A binder at this site has to grip exposed β-strands whose side chains mix charge with hydrocarbon. Burying a charged group or a backbone amide strips away its water, a cost that new hydrogen bonds and close packing must repay. The target is a hydantoinase A/oxoprolinase domain-containing protein from Entotheonella, possibly just one domain of it, and the binder is a nanobody. All structures and outcomes here are computed, with no experiment behind them.

Target: MPKIGPPTVTGGLRLDDAVVRTGRCLFRVGGALESFDTPFYAREKLPLEQPINGPAIILQTDTTTVVPPACRCTAHTDGNLIITLES

Starting nanobody: QVQLQESGGGLVQPGGSLRLSCAASGRISRYNSMSWFRQAPGKEREFVATAFGLLGDNFYADSVQGRFTVSRDNAKNTVYLQMNSLKPEDTAVYYCAISGLGSRVYEPDYWGQGTQVTVSS

Predicted structure:
């Protein structure tokens, strides 16, 4: 049988092209819940190796990743989403 | 640079209707949220409604839910507020506002000059 390699990791060219919709999301900031105008991105359209500032919602088929305010999310070439605190 | 101009305010009887418009000029994106706020005499400015950007749901203050409808025309960079079943408590200066992605909903980036709505017999 031919050997099946790992899936190809793909991404889009521009972050704006990954936006599926926008909407209101509540996030706790300090001791209070605050409303944010929040982008919802398609995971497969995210540019690779480019940090995304939260707040943001990243959509996959059966999974949703929440990027809080003061966090960044990077879609790496290995297929992982890495969320870090903003320095 | 963004400039906002509201129109459509006026005097109306209780139970009446008005439609406000706000035209935006400058660099406007379909991702920008367009909002309405209002300020009654002696009160703080309060949130009324937001038309979120690209395919976003609209969001309303409880006091206007079911009576007001926000909408937008991205081709014209214009947001509208259809106000039905108006009450004296709706009397205020109504402000148009615009926010980008990631902004707090209640802290818009740009404000218009306002248009007066008076609901009185």
């Amino acid at each position: 049988m031919p050997k099946i390699g790992p899936p190809t990791v793909t991404g889009g060219l521009r972050l704006d092209d990954a936006v599926v919709r926008t909407g209101r999301c509540l996030f706790r900031v300090g001791g209070a819940l605050e409303s944010f105008d929040t982008p919802f991105y398609a995971r497969e359209k995210l540019p690779l190796e480019q940090p995304i500032n939260g707040p943001a919602i990243i959509l996959q088929t059966d999974t949703t990743t929440v990027v809080p305010p003061a966090c960044r999310c990077t879609a790496h070439t290995d297929g992982n989403l890495i969320i870090t605190l903003e320095s | 640079q963004v400039q906002l101009q509201e129109s459509g305010g006026g005097l109306v009887q209780p139970g009446g209707s008005l439609r406000l418009s706000c035209a935006a000029s400058g660099r406007i994106s379909r991702y920008n949220s367009m909002s309405w706020f209002r300020q009654a005499p002696g009160k703080e400015r309060e949130f009324v409604a937001t038309a979120f950007g690209l395919l976003g749901d609209n969001f309303y203050a409880d006091s206007v839910q079911g009576r007001f409808t926000v909408s937008r025309d991205n081709a014209k960079n214009t947001v509208y507020l259809q106000m039905n079943s108006l009450k004296p408590e709706d009397t205020a200066v109504y402000y148009c506002a615009i926010s980008g992605l990631g902004s707090r909903v209640y802290e818009p980036d740009y404000w218009g000059q306002g248009t007066q709505v008076t609901v009185s017999s």

Numbering is sequential along each chain, not by an antibody scheme. Residues are the nanobody's unless assigned to the target. Each mutant is compared with the parent sequence, the best design so far.

## Mutant 1: Asn32Phe

Asn32, in the CDR1 loop, has no steady contact with the target. With Asn32Phe, predicted affinity is much lower. No reliable pose emerges, and the contacts do not explain why.

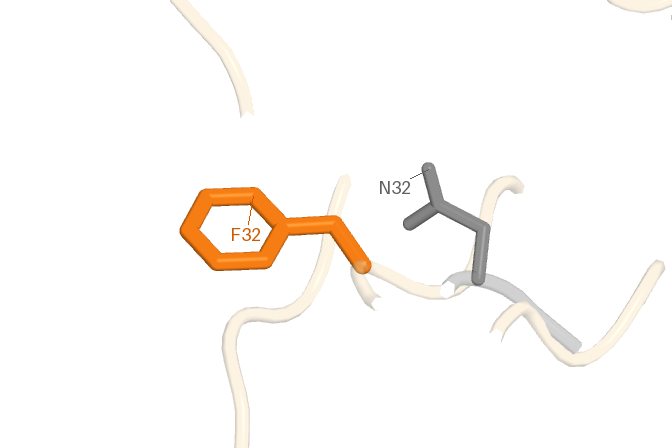
Asn32Phe, with no target residue near enough to draw; close-ups show old side chains in gray, new ones in orange and target residues in blue. The close-ups each come from a single predicted structure, whose polar contacts are dashed; a bond that most other predictions lack is treated as absent in the text.

## Mutant 2: Phe52Pro/Leu55Gly/Val105Ile

In CDR2, Phe52 rests against target Gly23, Arg24 and Asp37, and Leu55 against target Arg21. In CDR3, Val105 lies on target Ser35 and Phe36, pairing backbones with Ser35.

The mutant ranks about level, so the parent stays. Pro52 has no steady contact, Gly55 makes a backbone hydrogen bond to target Arg21, and Ile105 additionally reaches target Arg24 and Asp37. Gains and losses may cancel.

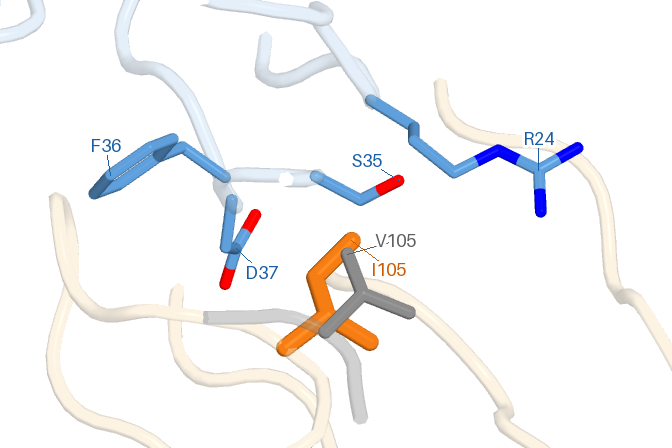
Val105Ile beside target Arg24, Ser35, Phe36 and Asp37.

## Mutant 3: Ser33His/Gly56Leu/Phe59Gln

Ser33 in CDR1 hydrogen-bonds to target Asp37. In CDR2, Gly56 grazes target Thr22 and Phe59 lies against target Arg24.

The mutant comes out far behind in the prediction, with no trustworthy pose. Crowding at 33 or 56 could be responsible, as could losing the ring beside the arginine.

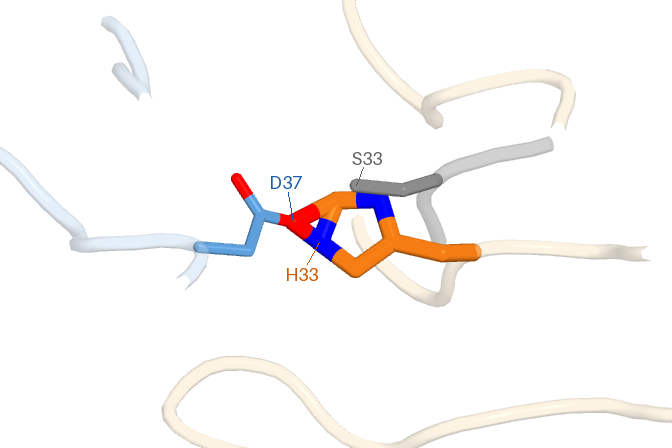
Ser33His with target Asp37.

## Mutant 4: Ser33His

Here only Ser33, the partner of target Asp37, changes. Ser33His is predicted to diminish binding sharply, and the pose is again uncertain. This swap alone could account for mutant 3, probably because an imidazole ring is too large for the space.

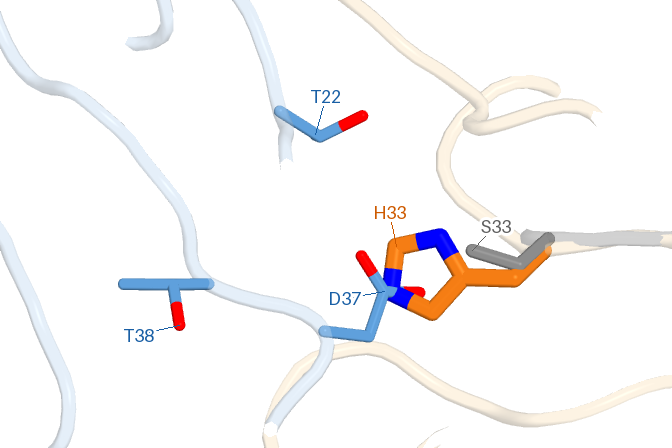
Ser33His laid onto the parent's pose, near target Thr22, Asp37 and Thr38.

## Mutant 5: Asn32Phe/Ser33Ala/Val105Ile

These swaps replace the noncontacting Asn32, the Ser33 bonded to target Asp37, and the Val105 on target Ser35 and Phe36. The mutant ranks higher and becomes the parent sequence.

Phe32 brushes target Asp37, while Ala33 sits against that residue and makes a backbone hydrogen bond to it. Ile105 again extends to target Arg24 and Asp37. Elsewhere, Leu54 gains packing on target Val20 and Arg21, Gly56 pairs backbones with target Thr22, and Tyr31 loses its hydrogen bond to target Asp16.

Small side chains at 33 seem to allow a close approach, though no single swap can be credited. Phe32, costly alone, is acceptable in this company.

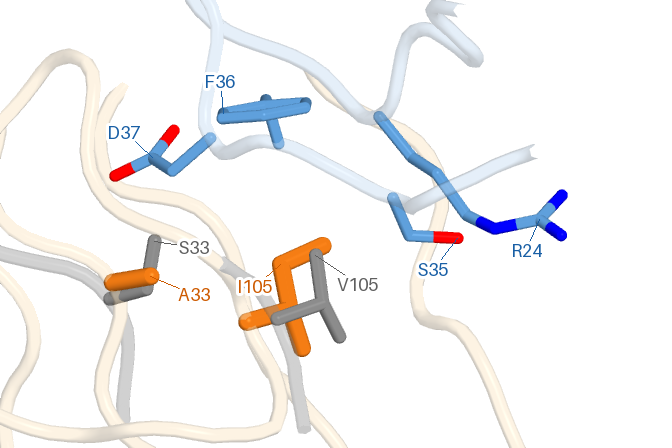
Val105Ile and Ser33Ala with target Arg24, Ser35, Phe36 and Asp37.

## Mutant 6: Phe52Pro/Ser103Gly/Tyr106Gly

Phe52 covers target Gly23, Arg24 and Asp37. In CDR3, Ser103 pairs backbones with target Asp37, and Tyr106 lightly touches target Ser35.

Predicted affinity is far lower. Gly103 keeps its backbone bond, but Pro52 only skims target Thr22 and Asp37, and Gly106 has no steady contact. The recent gains at Leu54 and Gly56 vanish, although Tyr31 recovers its hydrogen bond. Removing two rings and adding two glycines may loosen the loops.

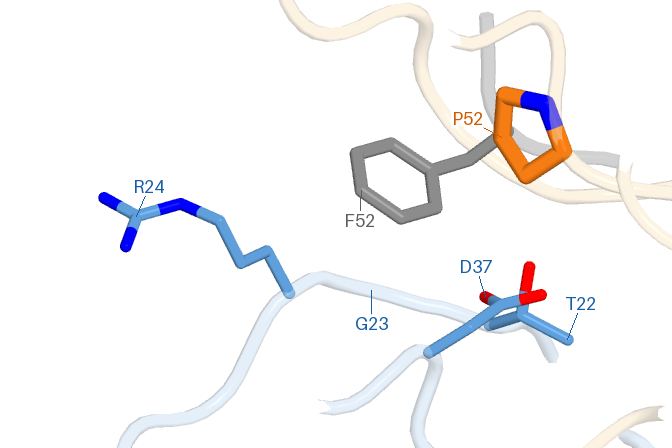
Phe52Pro near target Thr22, Gly23, Arg24 and Asp37.

## Mutant 7: Leu54Glu/Ser103Trp/Ile105Glu

Leu54 lies along target Val20 and Arg21 and bonds to Thr22. Ser103 bonds to target Asp37, and Ile105 spans target Arg24 and Ser35 through Asp37.

The mutant ranks far lower and has no dependable pose. Both glutamates put charge where hydrocarbon was packed, one near target Asp37, and tryptophan may crowd the backbone pairing.

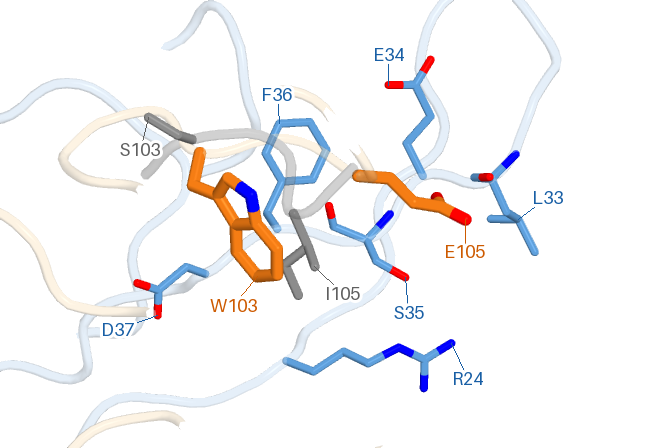
Ile105Glu and Ser103Trp laid onto the parent's pose, beside target Arg24 and Leu33 through Asp37.

## Mutant 8: Tyr31Leu/Phe32Tyr/Ser103Gly

Tyr31 leans on target Asp16 and Val19, Phe32 grazes target Asp37, and Ser103 pairs with that aspartate's backbone.

These swaps are predicted to diminish binding greatly, leaving the pose unresolved. Leucine may not replace the broad ring at 31, or the hydroxyl at 32 may fit poorly.

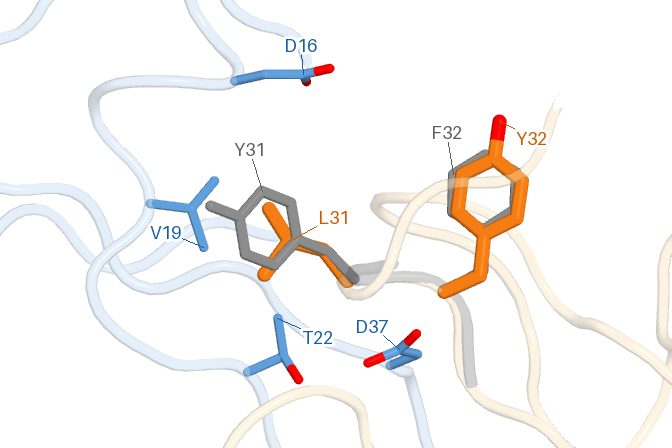
Tyr31Leu and Phe32Tyr laid onto the parent's pose, near target Asp16, Val19, Thr22 and Asp37.

## Mutant 9: Gly100Pro

Gly100, in CDR3, makes only slight contact with target Asp37. Gly100Pro comes out ahead in the prediction and joins the parent sequence.

Pro100 touches that aspartate just as lightly, so contacts do not explain the gain. Proline restricts backbone rotation and may hold the following residues ready to pair with the target strand.

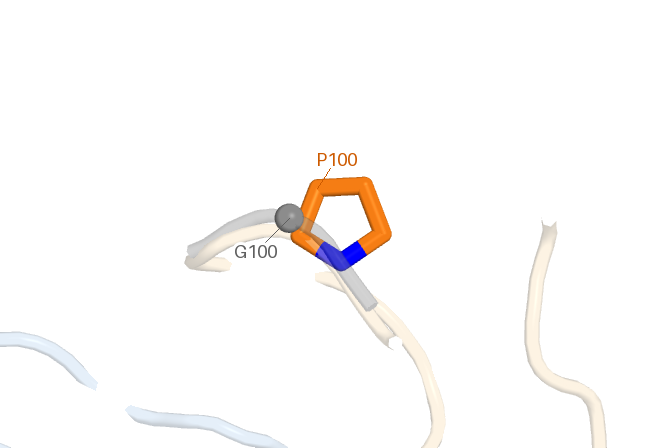
Gly100Pro, with no target residue near enough to draw.

## Mutant 10: Phe52Leu/Leu55Ile/Ser99Tyr

Phe52 meets target Gly23, Arg24 and Asp37, Leu55 meets target Arg21, and Ser99 in CDR3 just reaches target Asp37.

The mutant ranks much lower, with no convincing pose. Tyrosine may overfill position 99, though either CDR2 swap could also disturb the fit.

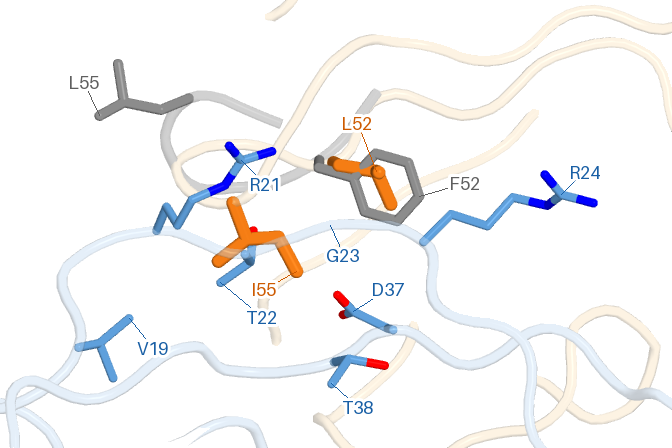
Leu55Ile and Phe52Leu laid onto the parent's pose, near target Val19, Arg21 through Arg24, Asp37 and Thr38.

## Mutant 11: Phe52Tyr/Leu55Phe/Ile105Leu

Phe52 and Leu55 both contact the target strand running from Arg21 to Arg24, while Ile105 bridges target Arg24 and Ser35 through Asp37.

Predicted affinity drops steeply, and no pose is reliable. CDR2 may lack room for the added bulk, or leucine may suit strand pairing less well than β-branched isoleucine.

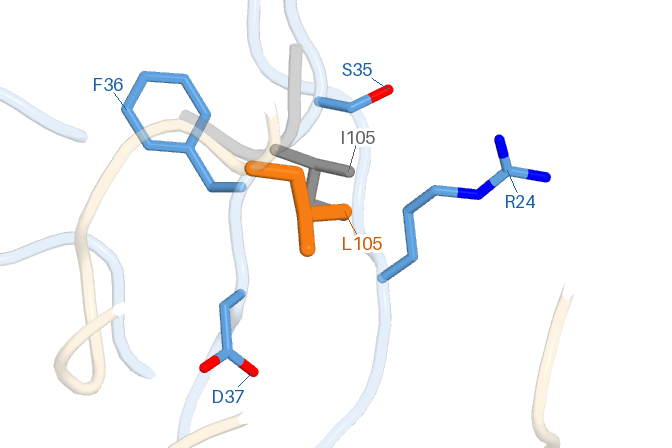
Ile105Leu with target Arg24, Ser35, Phe36 and Asp37.

## Mutant 12: Phe52Pro/Ser99Thr/Ser103Gly

All three old residues meet target Asp37: Phe52 by packing that extends to target Gly23 and Arg24, Ser99 glancingly, and Ser103 through its backbone.

The combination is predicted to boost binding, and all three swaps enter the parent sequence. Pro52 sits on target Gly23, Thr99 still grazes target Asp37, and Gly103 keeps the backbone bond. Arg30 now rests on target Asp16 and forms a salt bridge with Asp17. Leu101 gains packing on target Asp37, while Leu55 leaves target Arg21.

The loops may be settling into a closer fit. Mutant 6 shared two of these swaps, so its loss probably reflects Tyr106Gly or the absence of Pro100 and Thr99.

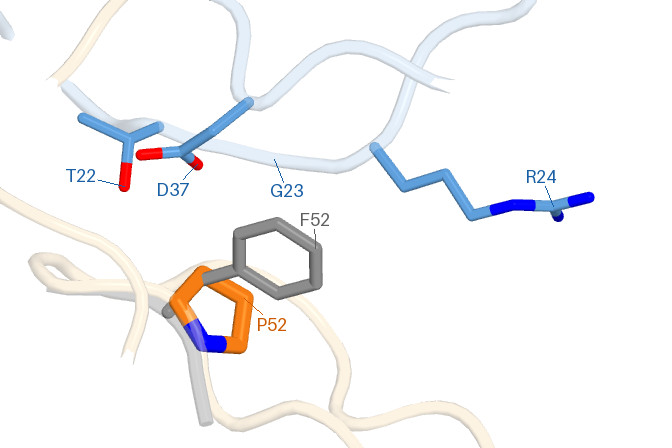
Phe52Pro with target Thr22, Gly23, Arg24 and Asp37.

## Mutant 13: Ile28Leu/Ser29Pro/Asp57Glu

Ile28 and Ser29 in CDR1 and Asp57 in CDR2 all lack steady target contacts. The mutant comes out far behind in the prediction. The new residues make no steady contacts either, yet the pose shifts, suggesting an effect on loop shape.

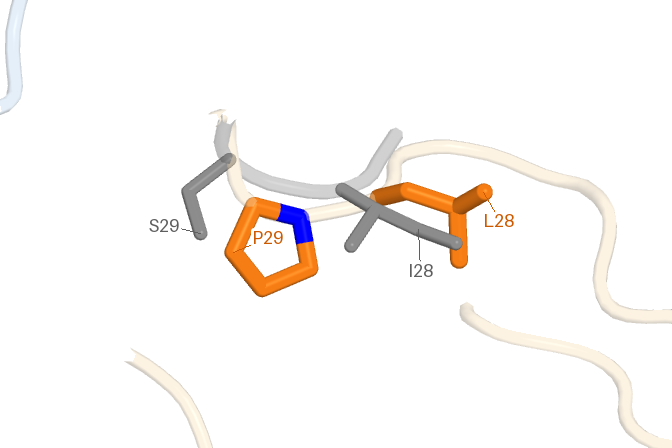
Ile28Leu and Ser29Pro, with the parent laid onto the new pose and no target residue near enough to draw.

## Mutant 14: Ser29Pro

Only the noncontacting Ser29 changes. Ser29Pro ranks far lower, enough to account for mutant 13. Pro29 stays clear of the target, but Pro52 loses target Gly23 and Leu54 loses target Val19. Proline may force CDR1 into a shape that unsettles neighboring CDR2.

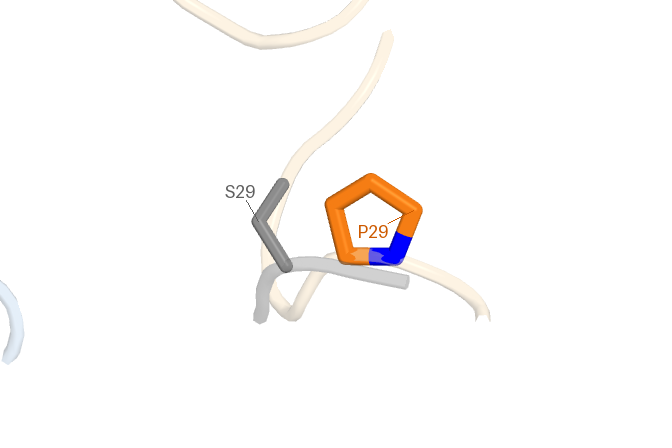
Ser29Pro, with no target residue near enough to draw.

## Mutant 15: Pro100Gly/Gly103Ser/Ile105Val

These swaps restore starting residues in CDR3. Pro100 skims target Asp37, Gly103 bonds to its backbone, and Ile105 covers target Arg24 and Ser35 through Asp37.

Predicted affinity is much lower, with no credible pose. The loss agrees with mutant 9, though reduced packing at 105 or the serine at 103 may contribute.

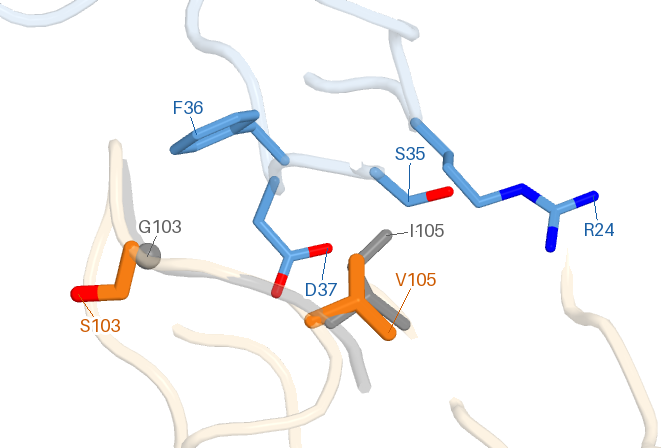
Ile105Val and Gly103Ser beside target Arg24, Ser35, Phe36 and Asp37.

## Mutant 16: Gly56His

Gly56 pairs backbones with target Thr22. Gly56His is predicted to diminish binding severely, and the pose becomes uncertain. A side chain here probably obstructs the close approach or disfavors the loop's turn, which would also fit the leucine in mutant 3.

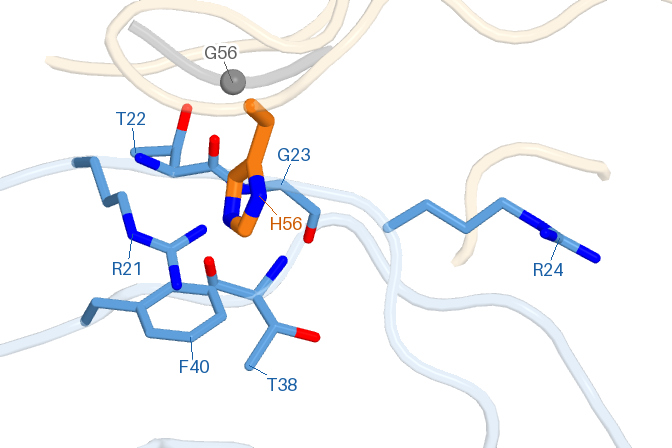
Gly56His laid onto the parent's pose, near target Arg21 through Arg24, Thr38 and Phe40.

## What the predictions favor

The best design is mutant 12, carrying Asn32Phe/Ser33Ala/Phe52Pro/Ser99Thr/Gly100Pro/Ser103Gly/Val105Ile. It ranks far above the start and has a confidently predicted interface.

Final nanobody: QVQLQESGGGLVQPGGSLRLSCAASGRISRYFAMSWFRQAPGKEREFVATAPGLLGDNFYADSVQGRFTVSRDNAKNTVYLQMNSLKPEDTAVYYCAITPLGGRIYEPDYWGQGTQVTVSS

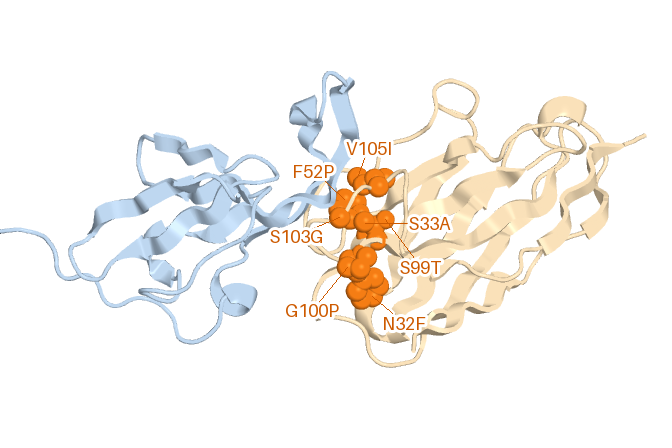
The whole final complex, with the target pale blue, the nanobody pale orange and side chains differing from the start as orange spheres.

The predictions favor backbone pairing with two target strands. Leu54 and Gly56 hold target Thr22, while Gly102, Gly103 and Ile105 hold target Asp37 and Ser35. They favor small residues at 33, 56 and 103, proline at 100, and, in this combination, proline at 52.

Hydrophobic and aromatic side chains surround these bonds: Tyr31 and Leu54 on target Val19, Phe59 on target Arg24, Leu101 on target Pro39, and Ile105 on target Phe36. Arg30 and Arg104 supply positive charge for target Asp17 and Glu34, respectively. Glu107 lies near the like-charged target Glu34, a possible liability that remains untested.

The clearest things to avoid are histidine at 33 or 56, proline at 29, and Phe32 alone in the starting sequence. Combined swaps also argue, less firmly, against acids at 54 and 105 and large rings at 99 and 103.